Q: A phenylalanine on a loop of bacterial thiol peroxidase sits against two helices of an 84-residue minibinder.

The target sequence is MAKITLKGNEINTSGELPAVGSTAPDFKMVKADLSVANLGSFGKKKVLNIFPSIDTGTCAMSVRQFNKMAAELNDVTVLCVSKDLPFAQKRFCGAEGLDKVETVSVFNSDFAKSYGLEILDGPLAGLCSRSVVILDENNKVIYTQQVTETADEPDYDAVLKALS

The starting binder is RFGFKSREEFMEVGEEYWQFMMLLVKEAGKDVEEFKKFRAEFDKYAEEIYEKYKNNKEVSAQMILNVNLKPFREKIKKKFGVNV

Modelled complex:
């Protein structure tokens, strides 16, 4: 159980992120075209940009920043993961012109619990806490970041360093 | 920092939830016509949620519906054996 904050107020997650060096739990995801995928659908190194909802400013900024990062990377797939429905994710990326990242919906999946990142308390209960998880080509965890203050953006420089 | 401007905007998001659940029922090979019989109950939930939150400027329709439709989604999950 990780303790994080929302605007300084303490909230709890369901567990800890998968340990670096472990094999990441597989999970079902729905892509913007409504097709179903899992980790095996992607053969490259994966950056999981995980957040509560695309409808918040911090989440939207993170998707823009990761889209910019992805444009400079050739052997990495960036997945923006949230419990938003695919329709909302598609509208956001379409409106913003963001075509270097892929949004995936984990709505009604066990992803948040299996990764130990489900928010348990407060107005965001049930949603994914803000996290970054990097997986190698074999879905082994090589980097994790649990963002302590939910309103803060992830540390993008640390993510870039972990990819180099 | 967002809200929704109108009942029509809120109910448009509600319709996306309905269509997504129906898609999941269909893709699982379950009885879509039986699922459609729950429309009136879904509409009742959506209207009650709208009335409760219509003056809330702090969260989106999607976030409100995601949290507050859980009782309806659990009923569908139990009835059809589909994770909705």
């Amino acid at each position: 159980m990780a303790k994080i904050t929302l605007k300084g107020n303490e909230i709890n997650t369901s567990g800890e992120l998968p340990a670096v060096g472990s094999t990441a739990p597989d999970f079902k995801m729905v892509k913007a075209d409504l097709s179903v995928a899992n980790l095996g659908s992607f053969g490259k190194k994966k950056v999981l940009n995980i957040f509560p909802s695309i409808d918040t400013g911090t989440c939207a900024m993170s998707v823009r920043q990761f889209n910019k990062m992805a444009a400079e990377l050739n052997d990495v797939t960036v997945l923006c993961v949230s419990k938003d429905l695919p329709f909302a994710q598609k509208r956001f990326c379409g409106a913003e012109g963001l075509d270097k990242v892929e949004t995936v919906s984990v709505f009604n999946s066990d992803f948040a619990k299996s990764y130990g990142l489900e928010i348990l308390d407060g107005p965001l209960a049930g949603l994914c806490s803000r996290s970054v998880v990097i997986l190698d080509e074999n879905n082994k965890v090589i980097y994790t970041q649990q963002v302590t203050e939910t309103a803060d953006e992830p540390d993008y420089d640390a993510v870039l360093k972990a990819l180099s | 920092r967002f809200g929704f401007k109108s009942r029509e905007e809120f109910m448009e998001v509600g319709e996306e939830y309905w269509q997504f659940m129906m898609l999941l029922v269909k893709e699982a090979g379950k009885d879509v016509e039986e699922f459609k019989k729950f429309r009136a109950e879904f509409d009742k939930y959506a209207e009650e949620i709208y009335e409760k939150y219509k003056n809330n400027k702090e969260v989106s329709a999607q976030m409100i519906l995601n949290v507050n439709l859980k009782p309806f989604r659990e009923k569908i999950k139990k009835k059809f054996g589909v994770n909705v």

How do they fit together?

A: That residue is target F107, met by binder Y17 and F20 on helix 1 and by N66 and R73 on helix 3. Nearby, the target offers nonpolar L85, P86 and F87 and charged D55, D84 and R91. All structures and binding effects here are model predictions, with no laboratory measurement behind them. Each mutant is compared with the template, the best design so far.

Q: What does Y17F do?

A: It is predicted to strengthen binding greatly, and this mutant becomes the template. Either ring rests on target L85 and F107, so the tyrosine hydroxyl probably fits poorly in these greasy surroundings. Binder L24 also comes to touch F107, and binder R73 gains a hydrogen bond to the F107 backbone.

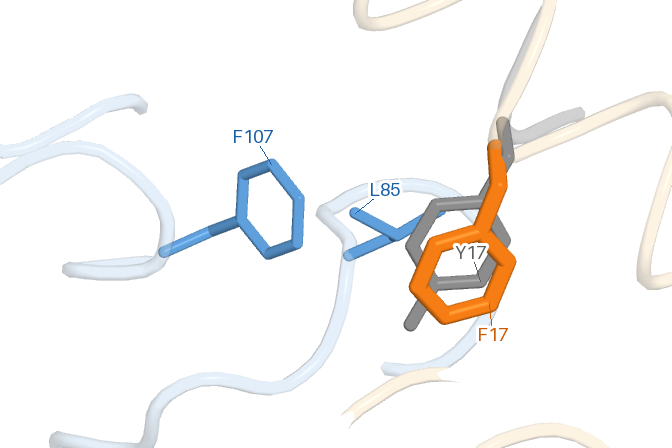
Binder Y17F, with the old side chain in gray, the new in orange, and target L85 and F107 in blue. In every panel, a dashed line is a polar contact in that particular model; the text counts only contacts that most of the models share.

Q: And F20L, one turn along helix 1?

A: That mutant scores far below the template. Binder F20 spans target V30, L85, P86, F87 and F107, whereas leucine misses V30 and L85. Binder F17 loses touch with F107 too. Leucine seems too small to cover so broad a patch.

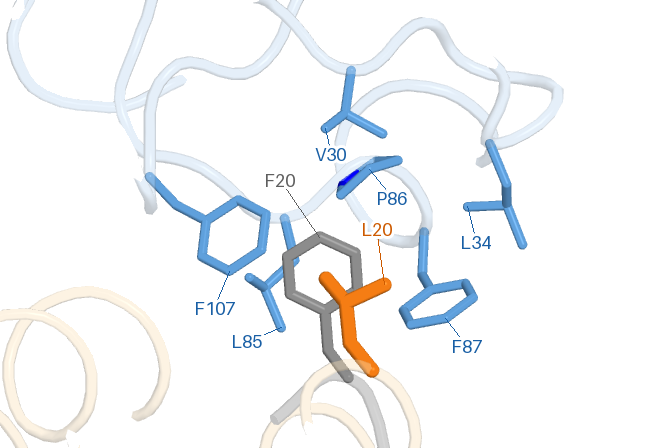
Binder F20L beside target V30, L85, P86, F87 and F107.

Q: How about L24F with N83S?

A: The pair is predicted to weaken binding. On helix 1, binder F24 keeps target N108 but trades F107 for V30 and V36. In the binder's tail, S83 only grazes target K28 and N108, where asparagine hydrogen-bonds to the N108 backbone. Either mutation could be responsible.

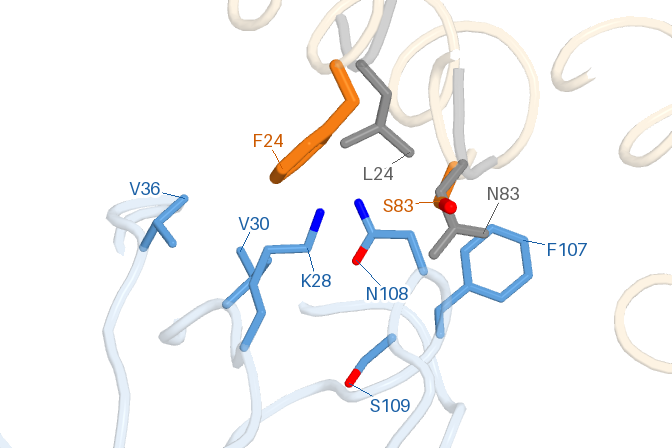
Binder L24F and N83S with target K28, V30, V36, F107 and N108.

Q: What happens with R1L and R73M?

A: This mutant is predicted to bind much more weakly. Binder position 1 just brushes target D55 either way. M73 still lies against target F107, but its side chain cannot donate arginine's hydrogen bond to that backbone, and binder N83 loses its bond to the target N108 backbone. The contacts point toward R73M without isolating it.

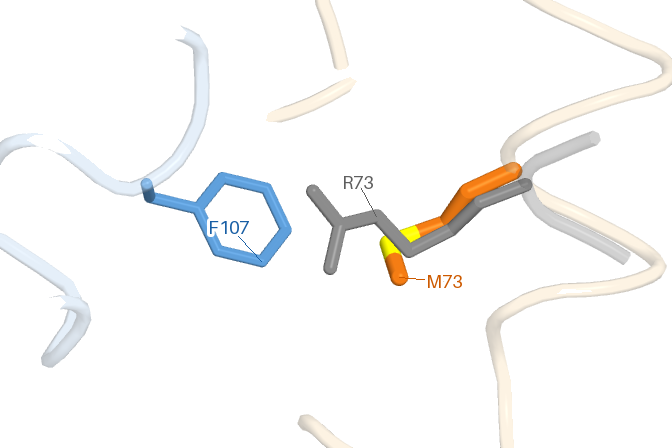
Binder R73M next to target F107.

Q: And E16R together with F17I?

A: They score far below the template, where helix 1 uses E16 to form a salt bridge with target R91 and F17 to cover target L85 and F107. The mutant has no reliably predicted placement, so its contacts are unknown. Repulsion between the arginines is plausible, though isoleucine may also fit badly.

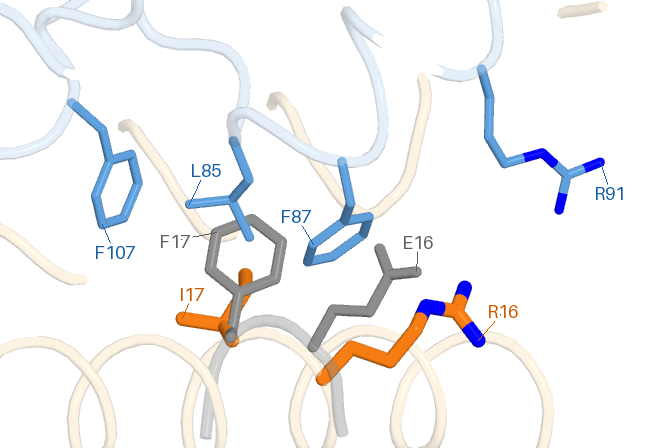
Binder E16R and F17I with target L85, F87, R91 and F107.

Q: How does F20Y fare?

A: It scores about level with the template, which keeps F20. Tyrosine holds on to target L85, P86, F87 and F107, though it lets go of V30, and binder L24 parts from F107. A six-membered aromatic ring appears to do most of the job here, with or without a hydroxyl.

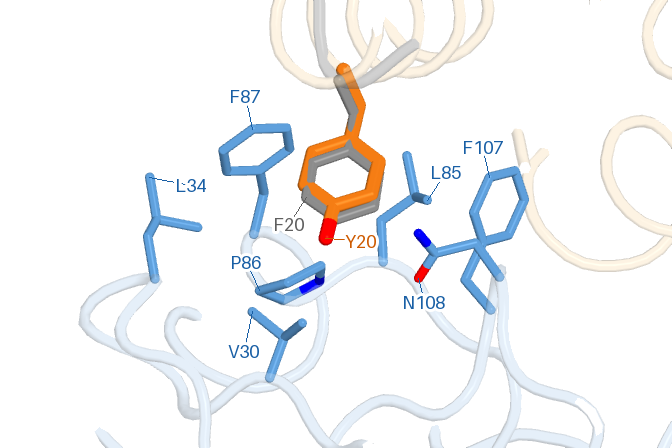
Binder F20Y among target V30, L85, P86, F87 and F107.

Q: What about E16D, F20L, E58M and N66D at once?

A: Together they are predicted to weaken binding sharply, and the binder shifts on the target. D16 retains the salt bridge to target R91, but L20 reaches only target F87 and F107. Loop residue 58 swaps a salt bridge with target K7 for a glancing touch on P123. D66 has no lasting contact, where N66 hydrogen-bonds to the target K83 backbone. F20L is very costly alone, so the others' share is unclear.

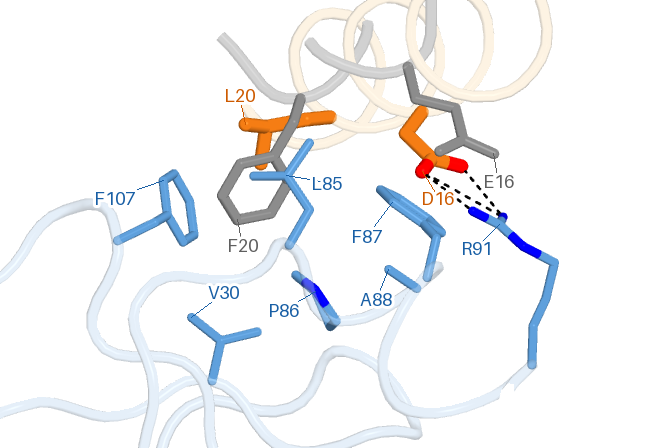
Binder F20L and E16D near target L85, P86, F87, R91 and F107.

Q: And N66E by itself?

A: The mutant scores far below the template. Binder N66 bonds to the target K83 backbone and nestles against F107 and L127; glutamate keeps only F107. The binder moves, and its S60 comes away from target D55. Glutamate is longer, negatively charged and lacks an amide donor, any of which could be unwelcome near target D84.

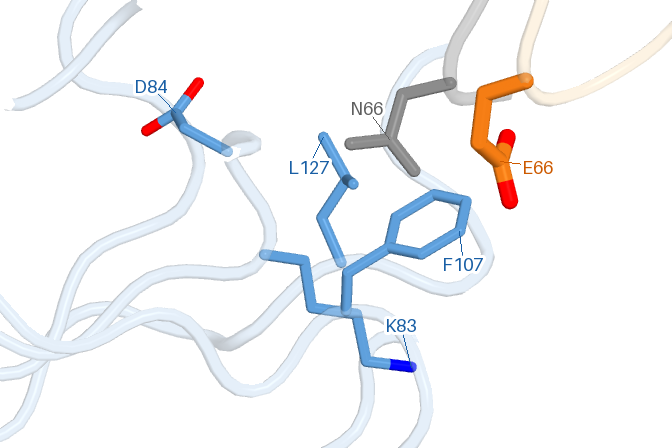
Binder N66E with target K83, D84, F107 and L127.

Q: What comes of F17Y, A46L, Q62S and N83D?

A: Predicted binding is far weaker, and no trustworthy arrangement of the complex emerges. In the template, binder Q62 on helix 3 hydrogen-bonds to target D55, D84 and the L85 backbone, a network serine is probably too short to span. But F17Y also restores the disfavored hydroxyl, and N83D alters a partner of target N108, so the cause stays open. Binder A46, on helix 2, has no stable target contact to lose.

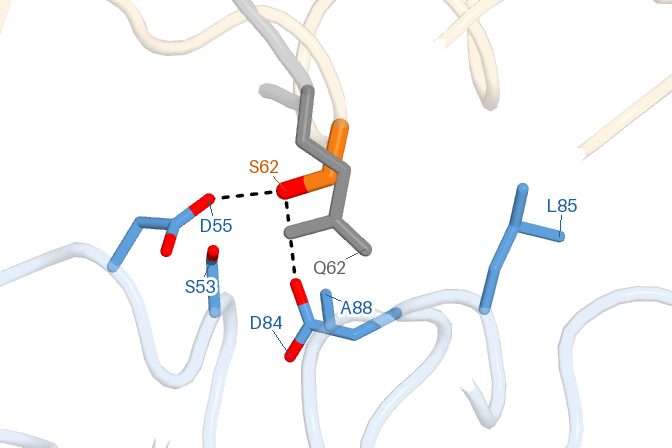
Binder Q62S with target S53, D55, D84, L85 and A88.

Q: What does the larger ring of F20W do?

A: Tryptophan is predicted to weaken binding greatly. It touches the same target residues as phenylalanine, and although binder L24 loses target F107, that also happens harmlessly with F20Y. The contacts therefore don't explain the drop; the extra bulk may sit awkwardly.

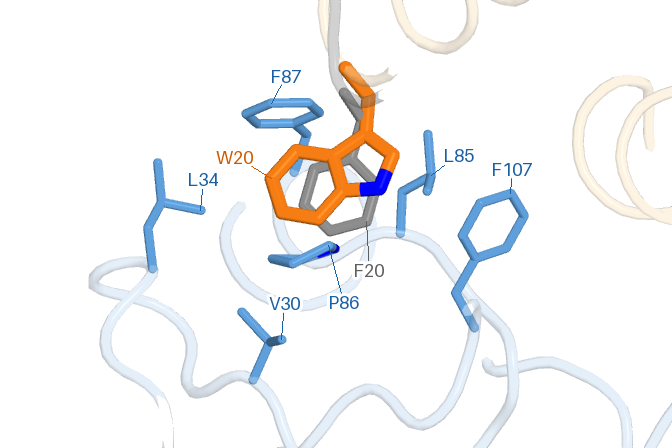
Binder F20W against target V30, L85, P86, F87 and F107.

Q: And F2G with F17M?

A: Predicted binding is essentially unchanged, and the template stays. Glycine gives up the contacts that binder loop residue F2 makes with target D55, T56 and G57, while M17 covers target L85 and F107 as phenylalanine does. Unless the effects cancel, position 2 contributes little and position 17 can manage without a ring.

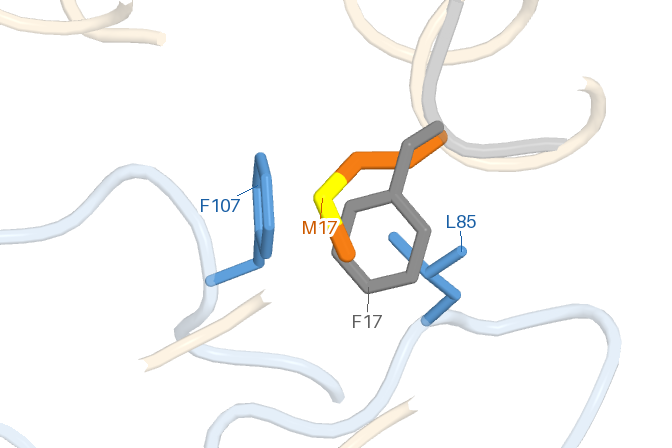
Binder F17M beside target L85 and F107.

Q: How does R73P compare?

A: It scores far below the template. Arginine leans on target F107 and bonds to its backbone, whereas proline makes no persistent contact. Binder L24 also loses F107, and binder N83 its bond to the target N108 backbone. Lacking a backbone NH, proline may distort helix 3 as well.

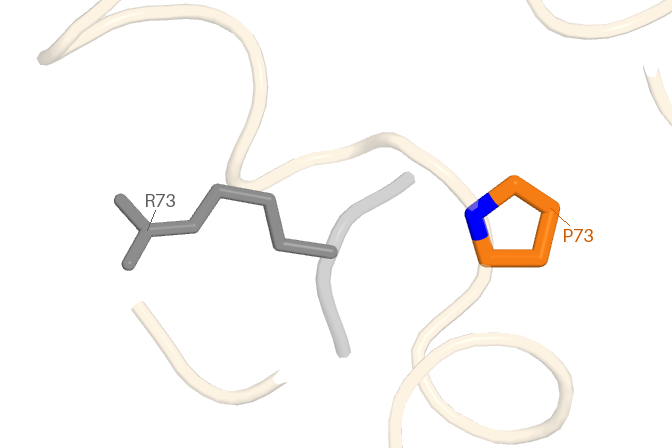
Binder R73P, with the old binder overlaid on the new pose and no target residue near enough to draw.

Q: What about E16K alone?

A: This mutant is predicted to bind far more weakly. Binder E16 rests on target F87 and pairs with R91; lysine loses both interactions and puts a positive charge beside that arginine. Exchanging attraction for repulsion is the likely cause, which also fits the mutant containing E16R.

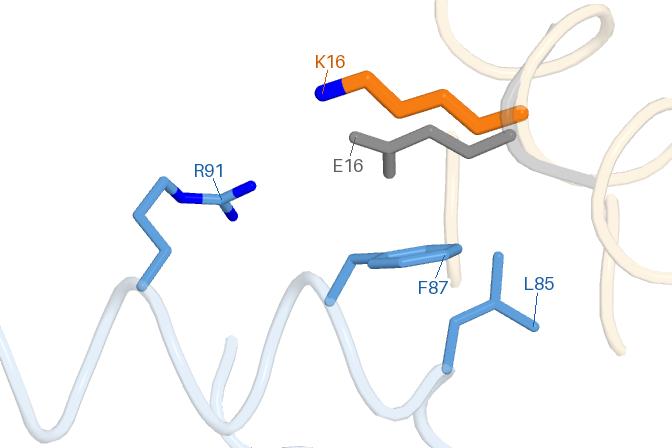
Binder E16K with target L85, F87 and R91.

Q: And F2L with L23F?

A: The mutant scores above the template and replaces it. On helix 1, L23 hardly reaches target L34, but F23 settles against it. Binder L2 keeps target T56 while dropping D55 and G57, and the binder N83 backbone gains a hydrogen bond to target N108. Better nonpolar coverage of L34 is a reasonable explanation, though neither mutation appears alone.

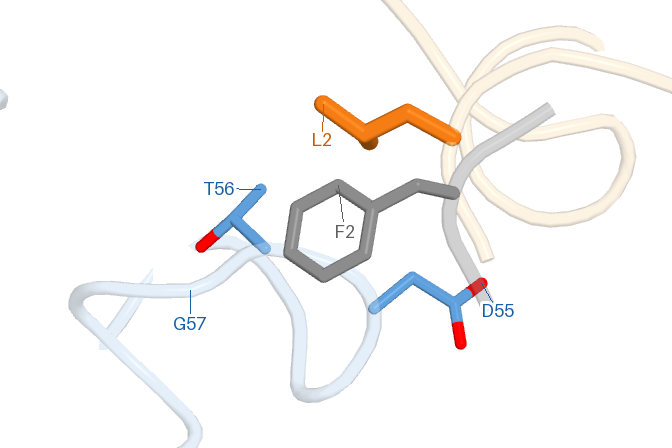
Binder F2L near target D55, T56 and G57.

Q: What do L2N, L24S, F38Y and V59L do together?

A: They are predicted to strengthen binding, and all four enter the template. Binder S24 gives up target F107 but hydrogen-bonds to N108, a suitable partner for a small polar side chain. N2 leaves target T56, L59 skims target P123 and L124, and position 38 on helix 2 stays off the interface. Elsewhere, binder F23 reaches target V30 and binder E27 forms a salt bridge with target K28. Credit cannot be divided, and the gain comes despite losses, including binder E58's bridge to target K7 and binder R73's hydrogen bond.

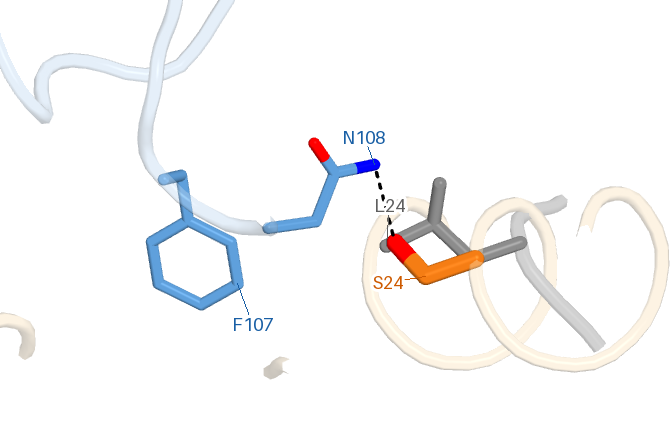
Binder L24S beside target F107 and N108.

Q: How about E16Q, F17L, F20I and S60N?

A: That combination scores far below the template, and its placement is too uncertain to read contacts from. It removes the charge facing target R91 and both rings over target L85 and F107, and changes the loop serine that bonds to target D55. Several of these could contribute.

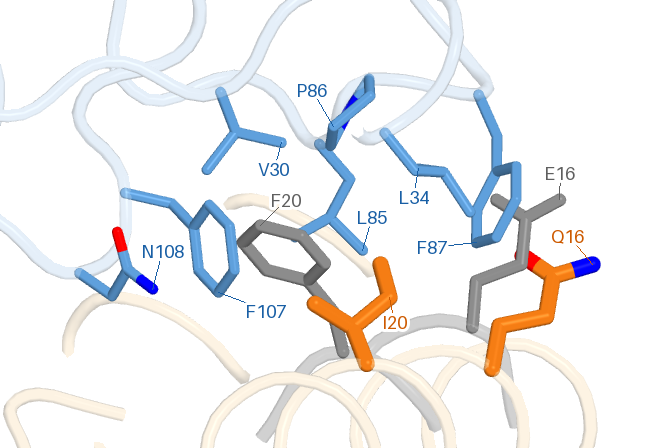
Binder F20I and E16Q with target L85, P86, F87, R91 and F107.

Q: And V67T with N83H?

A: The pair makes no clear difference to predicted binding and is not kept. On helix 3, T67 stays against target L124 and L127 but loses P123. Binder H83 adds target D110 to the existing N108 and S109 contacts. Both positions may be tolerant, or a loss may offset a gain.

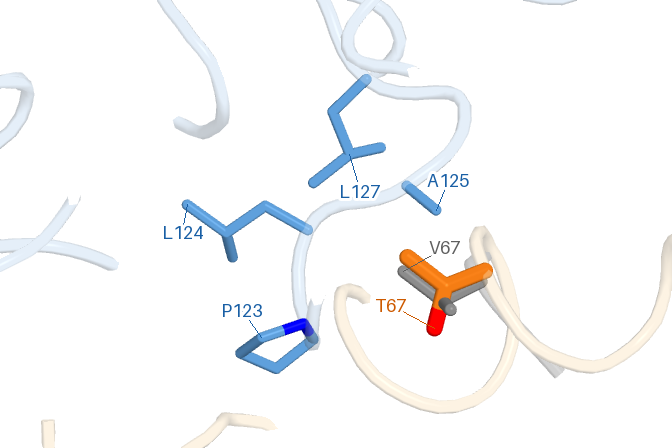
Binder V67T with target P123, L124, A125 and L127.

Q: What happens with R1Q, S60Y, Q62H and N83K?

A: The mutant is predicted to bind much more weakly. Binder Y60 still touches target D55, and H62 touches target D84 and A88, but the hydrogen bonds of S60 and Q62 are gone. Binder F23 also loses target V30 and L34. K83 gains a salt bridge with target D110, while position 1 remains unengaged. Losing the polar network probably matters, although the mutations cannot be separated.

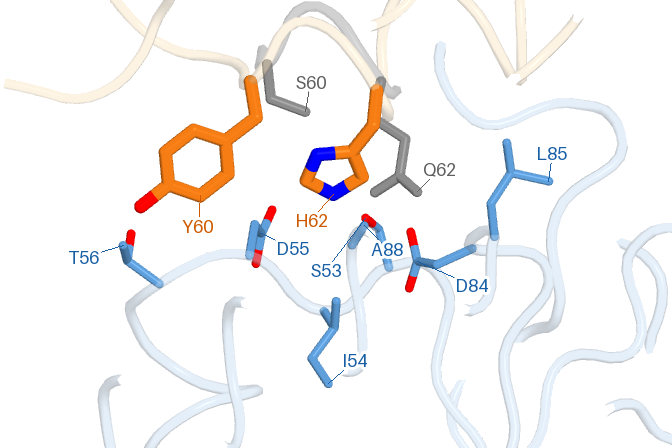
Binder Q62H and S60Y with target D55, D84, L85 and A88.

Q: Which design is best overall?

A: The template carrying F2N, Y17F, L23F, L24S, F38Y and V59L relative to the start. It scores far above the starting binder, and its interface is predicted with confidence.

Its sequence is RNGFKSREEFMEVGEEFWQFMMFSVKEAGKDVEEFKKYRAEFDKYAEEIYEKYKNNKELSAQMILNVNLKPFREKIKKKFGVNV

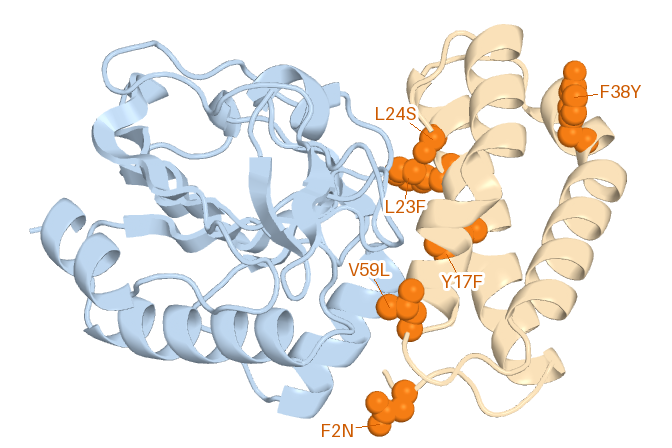
The whole final complex, with the target in pale blue, the binder in pale orange and side chains that differ from the start as orange spheres.

Q: So what does this target want from a binder?

A: The predictions favor nonpolar coverage of target L85, P86, F87 and F107 by helix 1. Binder position 17 suits phenylalanine, and apparently methionine, while position 20 suits phenylalanine or tyrosine. Binder F23 against target V30 and L34, and S24 bonded to target N108, belong to favored combinations, though their individual worth is unknown.

Around that patch, the predictions favor matched polar partners: binder E16 for target R91, N66 for the target K83 backbone, S60 for target D55, and Q62 for target D55, D84 and the L85 backbone. They also favor keeping binder R73 against target F107. The clearest things to avoid in the binder are lysine at 16, tyrosine at 17, leucine or tryptophan at 20, glutamate at 66 and proline at 73.